An antibody Fv against an AraC family ligand binding domain

We start with an antibody Fv whose heavy and light chains both rest against the target, an AraC family ligand binding domain-containing protein from Mucispirillum. Every structure and every change in binding here is computed, not measured.

Target: MVLKFDLINPMEMDAPRDGKGKAFSFPYDILKGLDGKIKAFNHMRLEENSAIGYHQHIDDLEIYVITEGHGIYNDNGKEVEVTKNDVMLCNKGEHHGLASKNGKLDFIAVIIG

Starting design: VH: EVQLQESGPSLVKPSQTLSLTCSVTGDYVSSDDSSWIRKFPGNKLEYMGYINFYGYKQYHPSLKSRISITRDTSKNQHYLQLSSVTTEDTATYYCANDGLAYWGEGTLVTVSA VL: DIVLTQSPATLSVTPGDSVSLSCRASQSVLYYLHWYQQKSHESPRLLIKYAFILASGIPSRFSGSGSGTDFTLSINSVETEDFGMYFCQQSYNPPSTFGGGTKLEIK

Co-folded model of the target and the binder:
């Protein structure tokens, strides 16, 4: 099975997780619940000057994979610059956030729990 | 095990606001999508709207001016408010989580003078 | 809004029969079509998600097929616990919509 990105209806979000600016979610919804483990599998786009707010994962974990652009990842209070092909893990009990830097930021977000 | 329970009034007068609570156990509302569905007399189901874990809200267009779906992550609850009700809002109201994988028991709400 | 038309409206069968329930969409919903069962005095129960994926805890006698506009729920060897209402739902285009239901009843 191949899931075509261009067929996904996007969700436009203002200041996701009490962040700032604007973001789009492109959910691969058929993957939700896969093997009882995938809570979400989305392509994400942050517009310029936008961020997913700093938040905690309690009973799940989240992985980001940057596909295009530059960002600033908040890793449990430590800001780290990220770019294409970088992978971020927020494990159970940890906190993270992600902001675009100098333009749009595209990434894959997967929640496993 | 995920369990959902609706609570609120069973009788509401026309022009009032219907307010319902969904109490969730076995999952966290902060990490899931929270939905409201109603079933009219005659077995007609209507998807009223939802709030996702980013805080994005989507409402049925016919209800958009009267509906509010919110959540309180500290109480692990989500809420439905429907303003300016009429007798046509008489229905059984359900809350649901995880893309309608888990449903509450439903609560009958009658709108009558 | 996308209209989902379920047929037949009522289906009378004997336990052990195999049956197929139809759901037709007014325009393509790709594979974003889900099936629910609702027995008397109970809440709806998810059976099939995304046209063909069996929901957790659902017996293997249930299966789904189709894509685009034409969808089928199949029950192989109906059991007495299977009688009730069956609804399809699309989640491709907002607003999400339900079909009018098929009543599966004992002959």
């Amino acid at each position: 099975m191949v899931l075509k990105f261009d067929l996904i209806n996007p969700m436009e979000m203002d200041a996701p997780r009490d962040g700032k600016g604007k973001a789009f979610s492109f959910p691969y919804d058929i993957l939700k619940g896969l093997d009882g483990k995938i809570k979400a599998f989305n392509h994400m786009r942050l517009e310029e000057n936008s961020a997913i707010g700093y938040h905690q994962h309690i009973d799940d974990l989240e992985i980001y994979v940057i596909t295009e652009g530059h960002g600033i990842y908040n890793d449990n209070g430590k800001e780290v610059e990220v770019t294409k092909n970088d992978v971020m893990l927020c494990n159970k009990g940890e906190h993270h956030g992600l902001a675009s830097k100098n333009g749009k930021l595209d990434f894959i977000a997967v929640i496993i729990g | 095990e995920v369990q959902l329970q609706e609570s609120g009034p069973s009788l509401v007068k026309p022009s009032q606001t219907l307010s319902l609570t969904c109490s969730v156990t076995g999952d966290y509302v902060s990490s899931d999508d929270s939905s409201w569905i109603r079933k009219f007399p005659g077995n007609k189901l209507e998807y009223m709207g939802y709030i996702n874990f980013y805080g994005y809200k989507q409402y049925h267009p016919s209800l958009k001016s009267r509906i509010s779906i919110t959540r309180d992550t500290s109480k692990n609850q989500h809420y439905l408010q429907l303003s300016s009700v009429t007798t046509e809002d008489t229905a059984t109201y359900y809350c649901a989580n995880d893309g309608l994988a888990y449903w509450g028991e439903g609560t009958l709400v009658t709108v009558s003078a | 809004d996308i209209v989902l038309t379920q047929s037949p409206a009522t289906l009378s069968v004997t336990p052990g029969d195999s049956v197929s329930l139809s759901c037709r969409a007014s325009q393509s919903v790709l594979y974003y079509l889900h099936w629910y069962q609702q027995k008397s005095h109970e809440s709806p129960r998810l059976l099939i998600k995304y046209a063909f994926i069996l929901a957790s805890g659902i017996p293997s006698r249930f299966s789904g097929s189709g894509s685009g506009t034409d969808f089928t729920l199949s029950i192989n060897s109906v059991e007495t616990e299977d009688f009730g209402m069956y609804f399809c739902q699309q989640s491709y285009n907002p607003p999400s919509t339900f079909g009018g239901g098929t009543k599966l009843e004992i002959k």

Numbering is sequential along each chain. The second heavy loop lies along the target's Met11 to Arg17, while the first reaches target Ile58 and Asp59. Heavy Asp33 and Asp98 form salt bridges with target Lys32, and the light chain covers target Ile30, Leu7 and Asn9.

1. Binding with arginine in place of light Tyr92 is predicted to hold. Arginine keeps the hydrogen bonds to the target's Leu7 backbone and Asn9, but loses the ring's packing against Asn9. That packing seems dispensable, and the parent sequence stays.

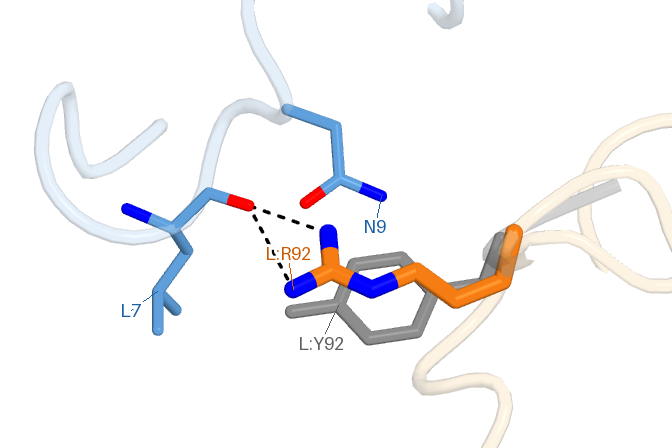
Arginine in place of light Tyr92 near target Leu7 and Asn9, with the old side chain gray, the new orange and target residues blue. These views use one predicted model apiece and draw its polar contacts as dashes; some don't hold up in repeat predictions, and the text doesn't count them.

2. I'd call asparagine in place of light Tyr92 a big predicted loser for binding. The variant cannot be placed reliably on the target. Tyrosine and arginine both reach the target's Leu7 backbone, so perhaps asparagine is too short.

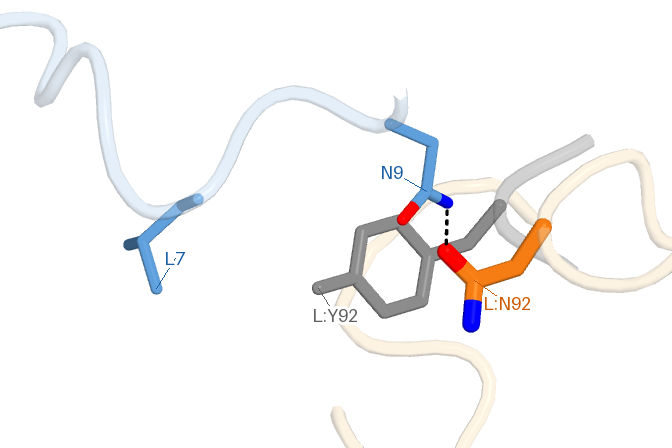
Asparagine in place of light Tyr92, with target Leu7 and Asn9.

3. Isoleucine in place of heavy Tyr56 badly hurts predicted binding. The tyrosine lies along target Met11, Glu12 and Met13, whereas the variant has no trustworthy placement. A branched, wholly nonpolar side chain may fit poorly against this strand.

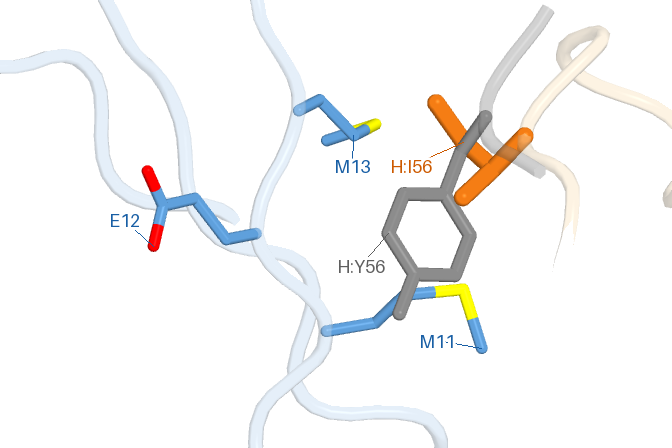
Isoleucine in place of heavy Tyr56, with target Met11, Glu12 and Met13.

4. Introduced into the parent sequence, leucine in place of heavy Phe53 produces a predicted gain in binding. The backbone hydrogen bond to target Arg17 survives, though packing against target Arg17, Ala40 and Ile111 goes. Heavy Tyr54 trades contact with target Pro16 for a hydrogen bond to target Asn42, and light Lys49 gains one to the target's Lys32 backbone. The smaller residue may let its neighbors settle, and we carry it forward.

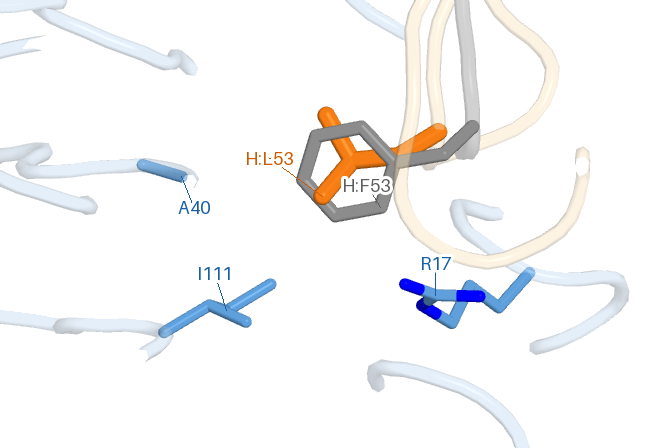
Leucine in place of heavy Phe53, with target Arg17, Ala40 and Ile111.

5. So here's the deal with histidine in place of heavy Tyr50: it is expected to bind far worse. The tyrosine only grazes target Met11, yet the variant has no dependable position. So light a contact hardly explains the loss; perhaps the ring also supports its own loop.

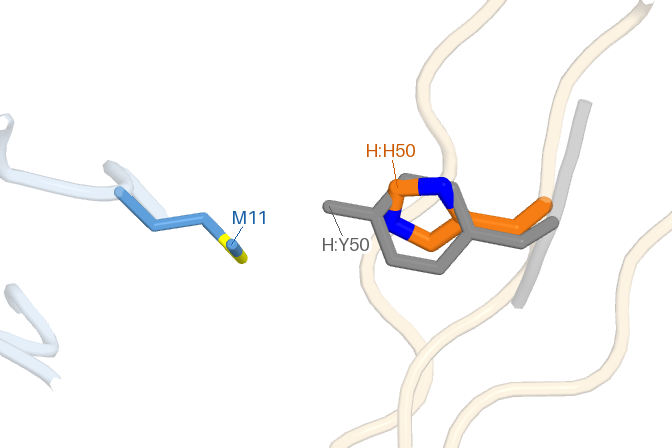
Histidine in place of heavy Tyr50, with target Met11.

6. Basically, valine in place of both heavy Tyr28 and heavy Leu53, tryptophan in place of heavy Tyr54, and phenylalanine in place of light Tyr31 push predicted binding sharply downward. How this variant sits is uncertain. Tryptophan lacks the hydroxyl that likely links heavy Tyr54 to target Asn42, but we cannot single out one mutation.

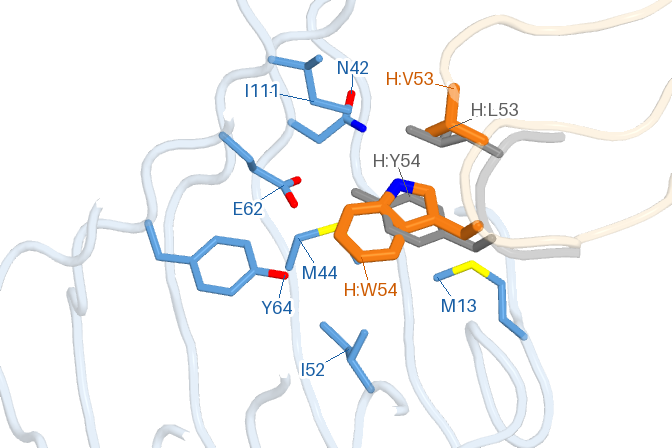
Tryptophan in place of heavy Tyr54 and valine in place of heavy Leu53, with target residues including Met13, Asn42, Met44 and Ile111.

7. With threonine in place of heavy Tyr28, arginine in place of heavy Ser31, glutamate in place of heavy Asp98 and tyrosine in place of light Phe52, modelled binding worsens greatly. Heavy position 31 swaps a hydrogen bond to target Asp60 for a positive charge near target Lys39, probably a repulsion. Salt bridges from heavy Asp98 to target Lys32 and heavy Asp27 to target Lys39 vanish. So does packing against target Ile58 and some against Ile30, so the damage may be shared.

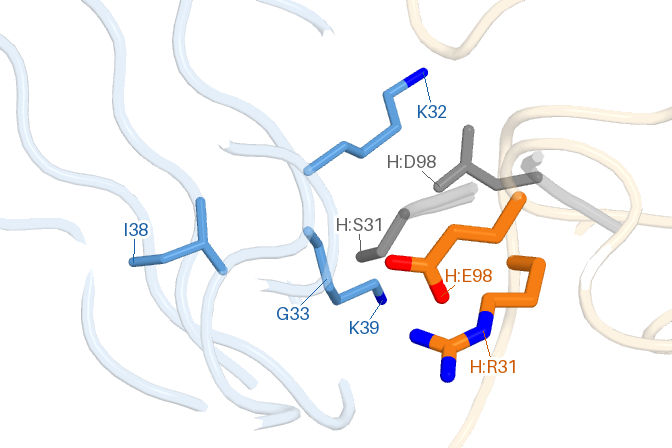
Arginine in place of heavy Ser31 and glutamate in place of heavy Asp98 near target Lys32 and Lys39, with the old binder overlaid on the new pose.

8. I'd call glycine in place of heavy Leu100 neutral for predicted binding. Neither residue keeps in contact with the target, and the parent sequence stays.

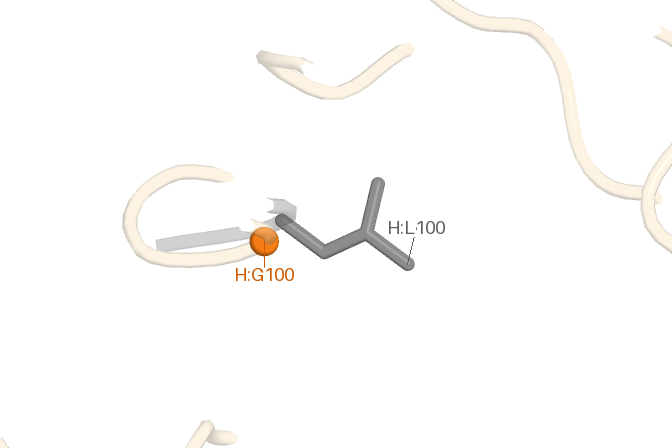
Glycine in place of heavy Leu100, with no target residue close enough to draw.

9. Combining threonine in place of heavy Asp32, arginine in place of heavy Lys57, glycine in place of heavy Leu100 and arginine in place of light Tyr92 helps computed binding. Light Arg92 adds a hydrogen bond to target Asn9, while heavy Asp98 loses its salt bridge to target Lys32. The mutated heavy positions make no lasting target contact. Since the last two mutations were each neutral alone, the source of the gain is unclear. All four enter the parent sequence.

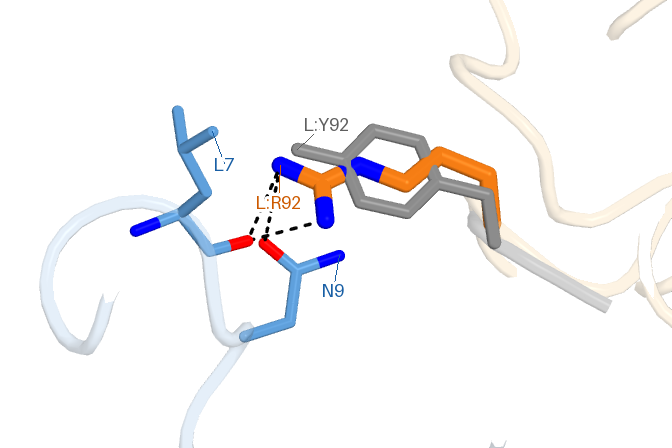
Arginine in place of light Tyr92, with target Leu7 and Asn9.

10. Introduced together, tyrosine in place of heavy Ser30, aspartate in place of heavy Tyr56, tryptophan in place of light Phe52 and phenylalanine in place of light Arg92 produce a predicted loss in binding. Heavy Tyr30 gains contacts with target Ile58 to Asp60, and heavy Asp56 hydrogen-bonds to the target's Asp14 backbone. But light Trp52 leaves target Ile30, and light Phe92, lacking a side-chain donor, drops the bond to target Leu7. The losses may outweigh the gains.

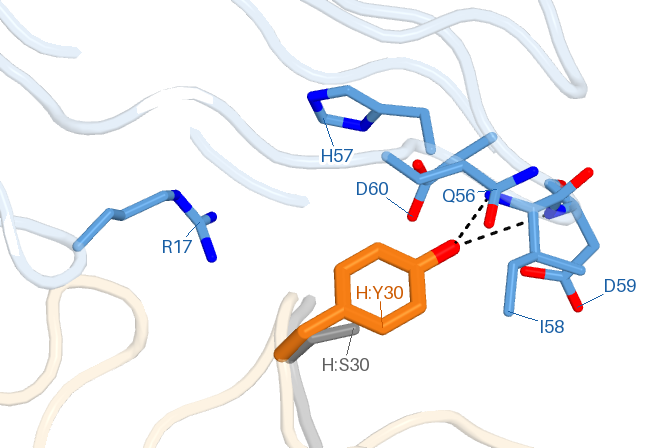
Tyrosine in place of heavy Ser30, with target Arg17 and Gln56 to Asp60.

11. Here's the deal with serine in place of heavy Tyr28: it is expected to bind about the same. Packing against target Ile58 and Asp59 gives way to glancing contacts, while heavy Ser31 now meets target Ile111, perhaps compensating. We keep the tyrosine.

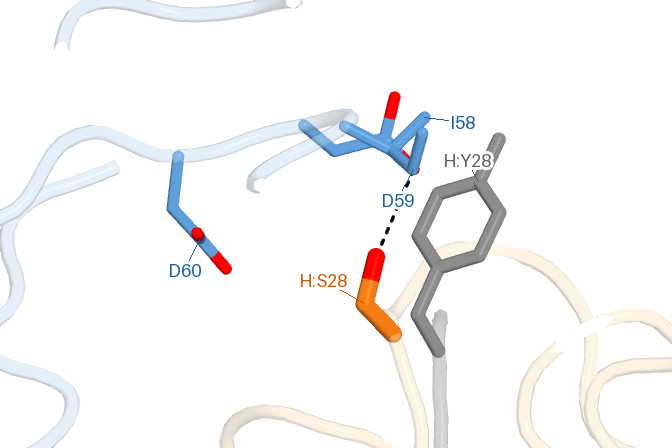
Serine in place of heavy Tyr28, with target Ile58, Asp59 and Asp60.

12. Basically, histidine in place of both heavy Tyr50 and heavy Tyr54, lysine in place of heavy Tyr56, and valine in place of light Tyr31 send predicted binding steeply downward. No reliable arrangement emerges. Rings that met target Met11, Met13, Met44 and Ile30 all change, although heavy His50 was already very costly alone and might suffice.

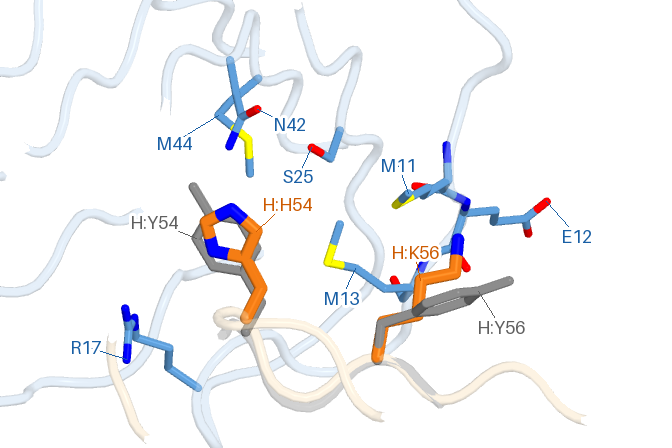
Histidine in place of heavy Tyr54 and lysine in place of heavy Tyr56, overlaid on the earlier design's pose, with target residues including Met11, Met13, Asn42 and Met44.

13. Binding with arginine in place of light Lys49 holds in the prediction. This framework position keeps its hydrogen bond to the target's Lys32 backbone and adds one to the Ile30 backbone. Either positive side chain apparently serves, and lysine stays.

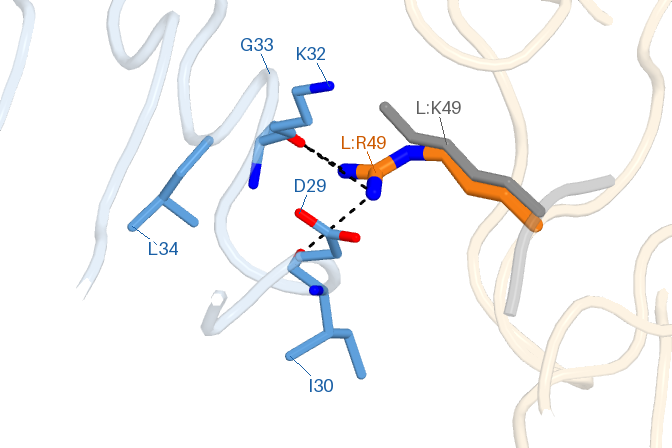
Arginine in place of light Lys49, with target residues including Ile30 and Lys32.

14. I'd call isoleucine in place of heavy Val29 a predicted winner for binding. Neither residue touches the target steadily, so contacts don't explain it. The extra carbon might brace the first heavy loop from within. It joins the parent sequence.

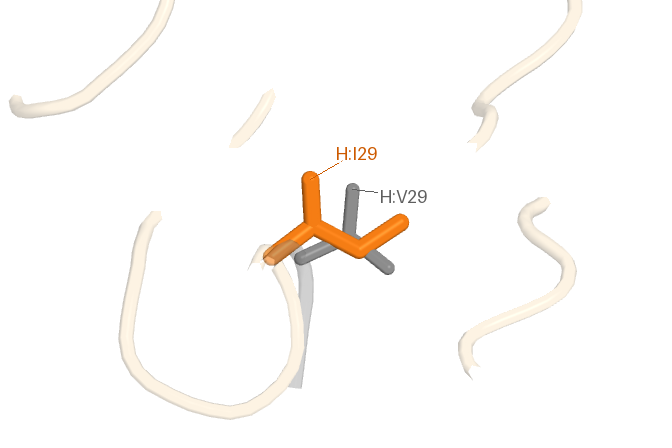
Isoleucine in place of heavy Val29, with no target residue close enough to draw.

15. Pairing glutamate in place of heavy Ser31 with asparagine in place of heavy Asp33 hurts modelled binding. The glutamate gains a salt bridge to target Lys39 as heavy Asp27 loses its own, and it sits near the negative target Asp60, to which serine was hydrogen-bonded. Uncharged asparagine gives up the salt bridge to target Lys32. Hydrogen bonds to target Asn42 and the Lys32 backbone also go. Either mutation could be responsible.

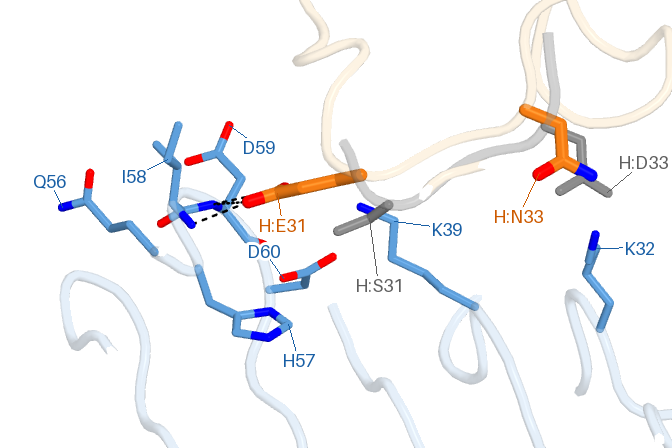
Glutamate in place of heavy Ser31 and asparagine in place of heavy Asp33, with target residues including Lys32, Lys39 and Asp60.

16. Introduced into the parent sequence, isoleucine in place of heavy Tyr28 produces a computed loss in binding. Both rest against target Ile58 and Asp59, so contacts offer no explanation. Since serine was tolerated, branching near the backbone may be the trouble; valine and threonine share it, and also appeared in losing variants.

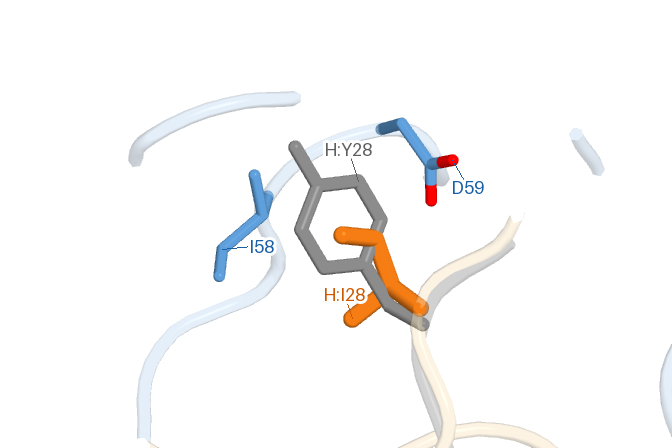
Isoleucine in place of heavy Tyr28, with target Ile58 and Asp59.

17. So here's the deal with phenylalanine in place of heavy Tyr50 plus aspartate in place of heavy Tyr56: the variant is predicted to bind better. Heavy Phe50 and Asn52 now press against target Met11. Heavy Asp56 leaves target Met11 and Glu12, keeps Met13, and hydrogen-bonds to the Asp14 backbone, while light Phe52 slips off target Ile30. The pair may divide the work, one covering methionine and the other satisfying backbone, though neither is tested alone. We keep both.

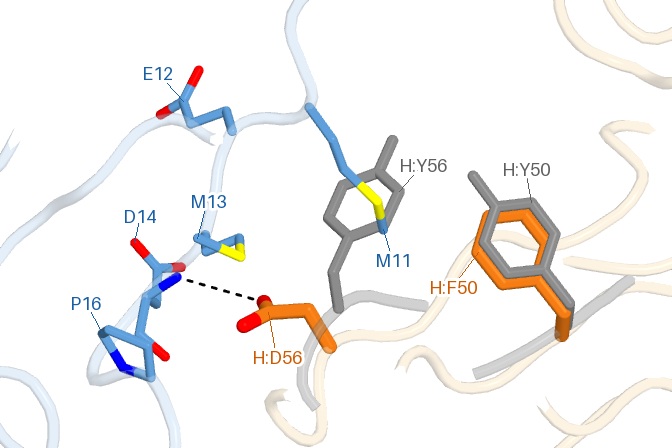
Aspartate in place of heavy Tyr56 and phenylalanine in place of heavy Tyr50, with target Met11 to Asp14 and Pro16.

That variant is the best overall, with a confidently modelled interface and far better predicted binding than the start. It carries heavy Ile29, Thr32, Phe50, Leu53, Asp56, Arg57 and Gly100, plus light Arg92.

Final design: VH: EVQLQESGPSLVKPSQTLSLTCSVTGDYISSTDSSWIRKFPGNKLEYMGFINLYGDRQYHPSLKSRISITRDTSKNQHYLQLSSVTTEDTATYYCANDGGAYWGEGTLVTVSA VL: DIVLTQSPATLSVTPGDSVSLSCRASQSVLYYLHWYQQKSHESPRLLIKYAFILASGIPSRFSGSGSGTDFTLSINSVETEDFGMYFCQQSRNPPSTFGGGTKLEIK

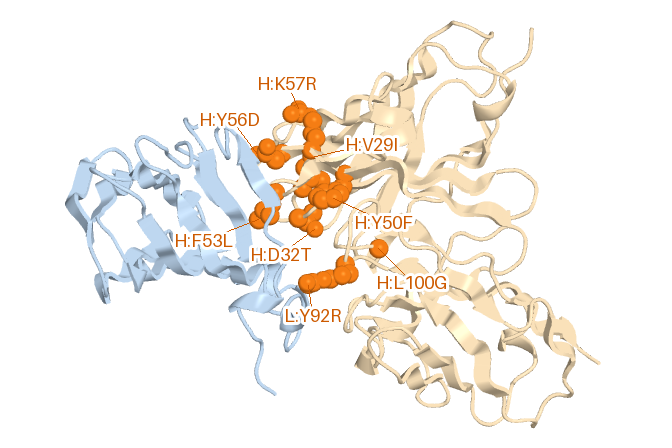
The whole final complex, target pale blue and binder pale orange, with side chains that differ from the start as orange spheres.

So what does this target want? The predictions favor a second heavy loop that covers its methionines and bonds to its backbone: Phe50 against target Met11 together with Asp56 at target Met13 and Asp14, Leu53 at target Arg17, and Tyr54 reaching target Met44 and Asn42. In the first heavy loop, they favor Ile29, a small polar Ser31 facing target Asp60, and acidic Asp27 and Asp33 facing target Lys39 and Lys32, though these last three are never varied alone.

On the light chain, the favored design keeps Tyr31, Tyr50 and Ile53 around target Ile30, and a long hydrogen-bond donor at position 92 for the target's Leu7 backbone. The predictions argue against asparagine there, histidine at heavy 50, isoleucine at heavy 28 or 56, and, more tentatively, either charge at heavy 31.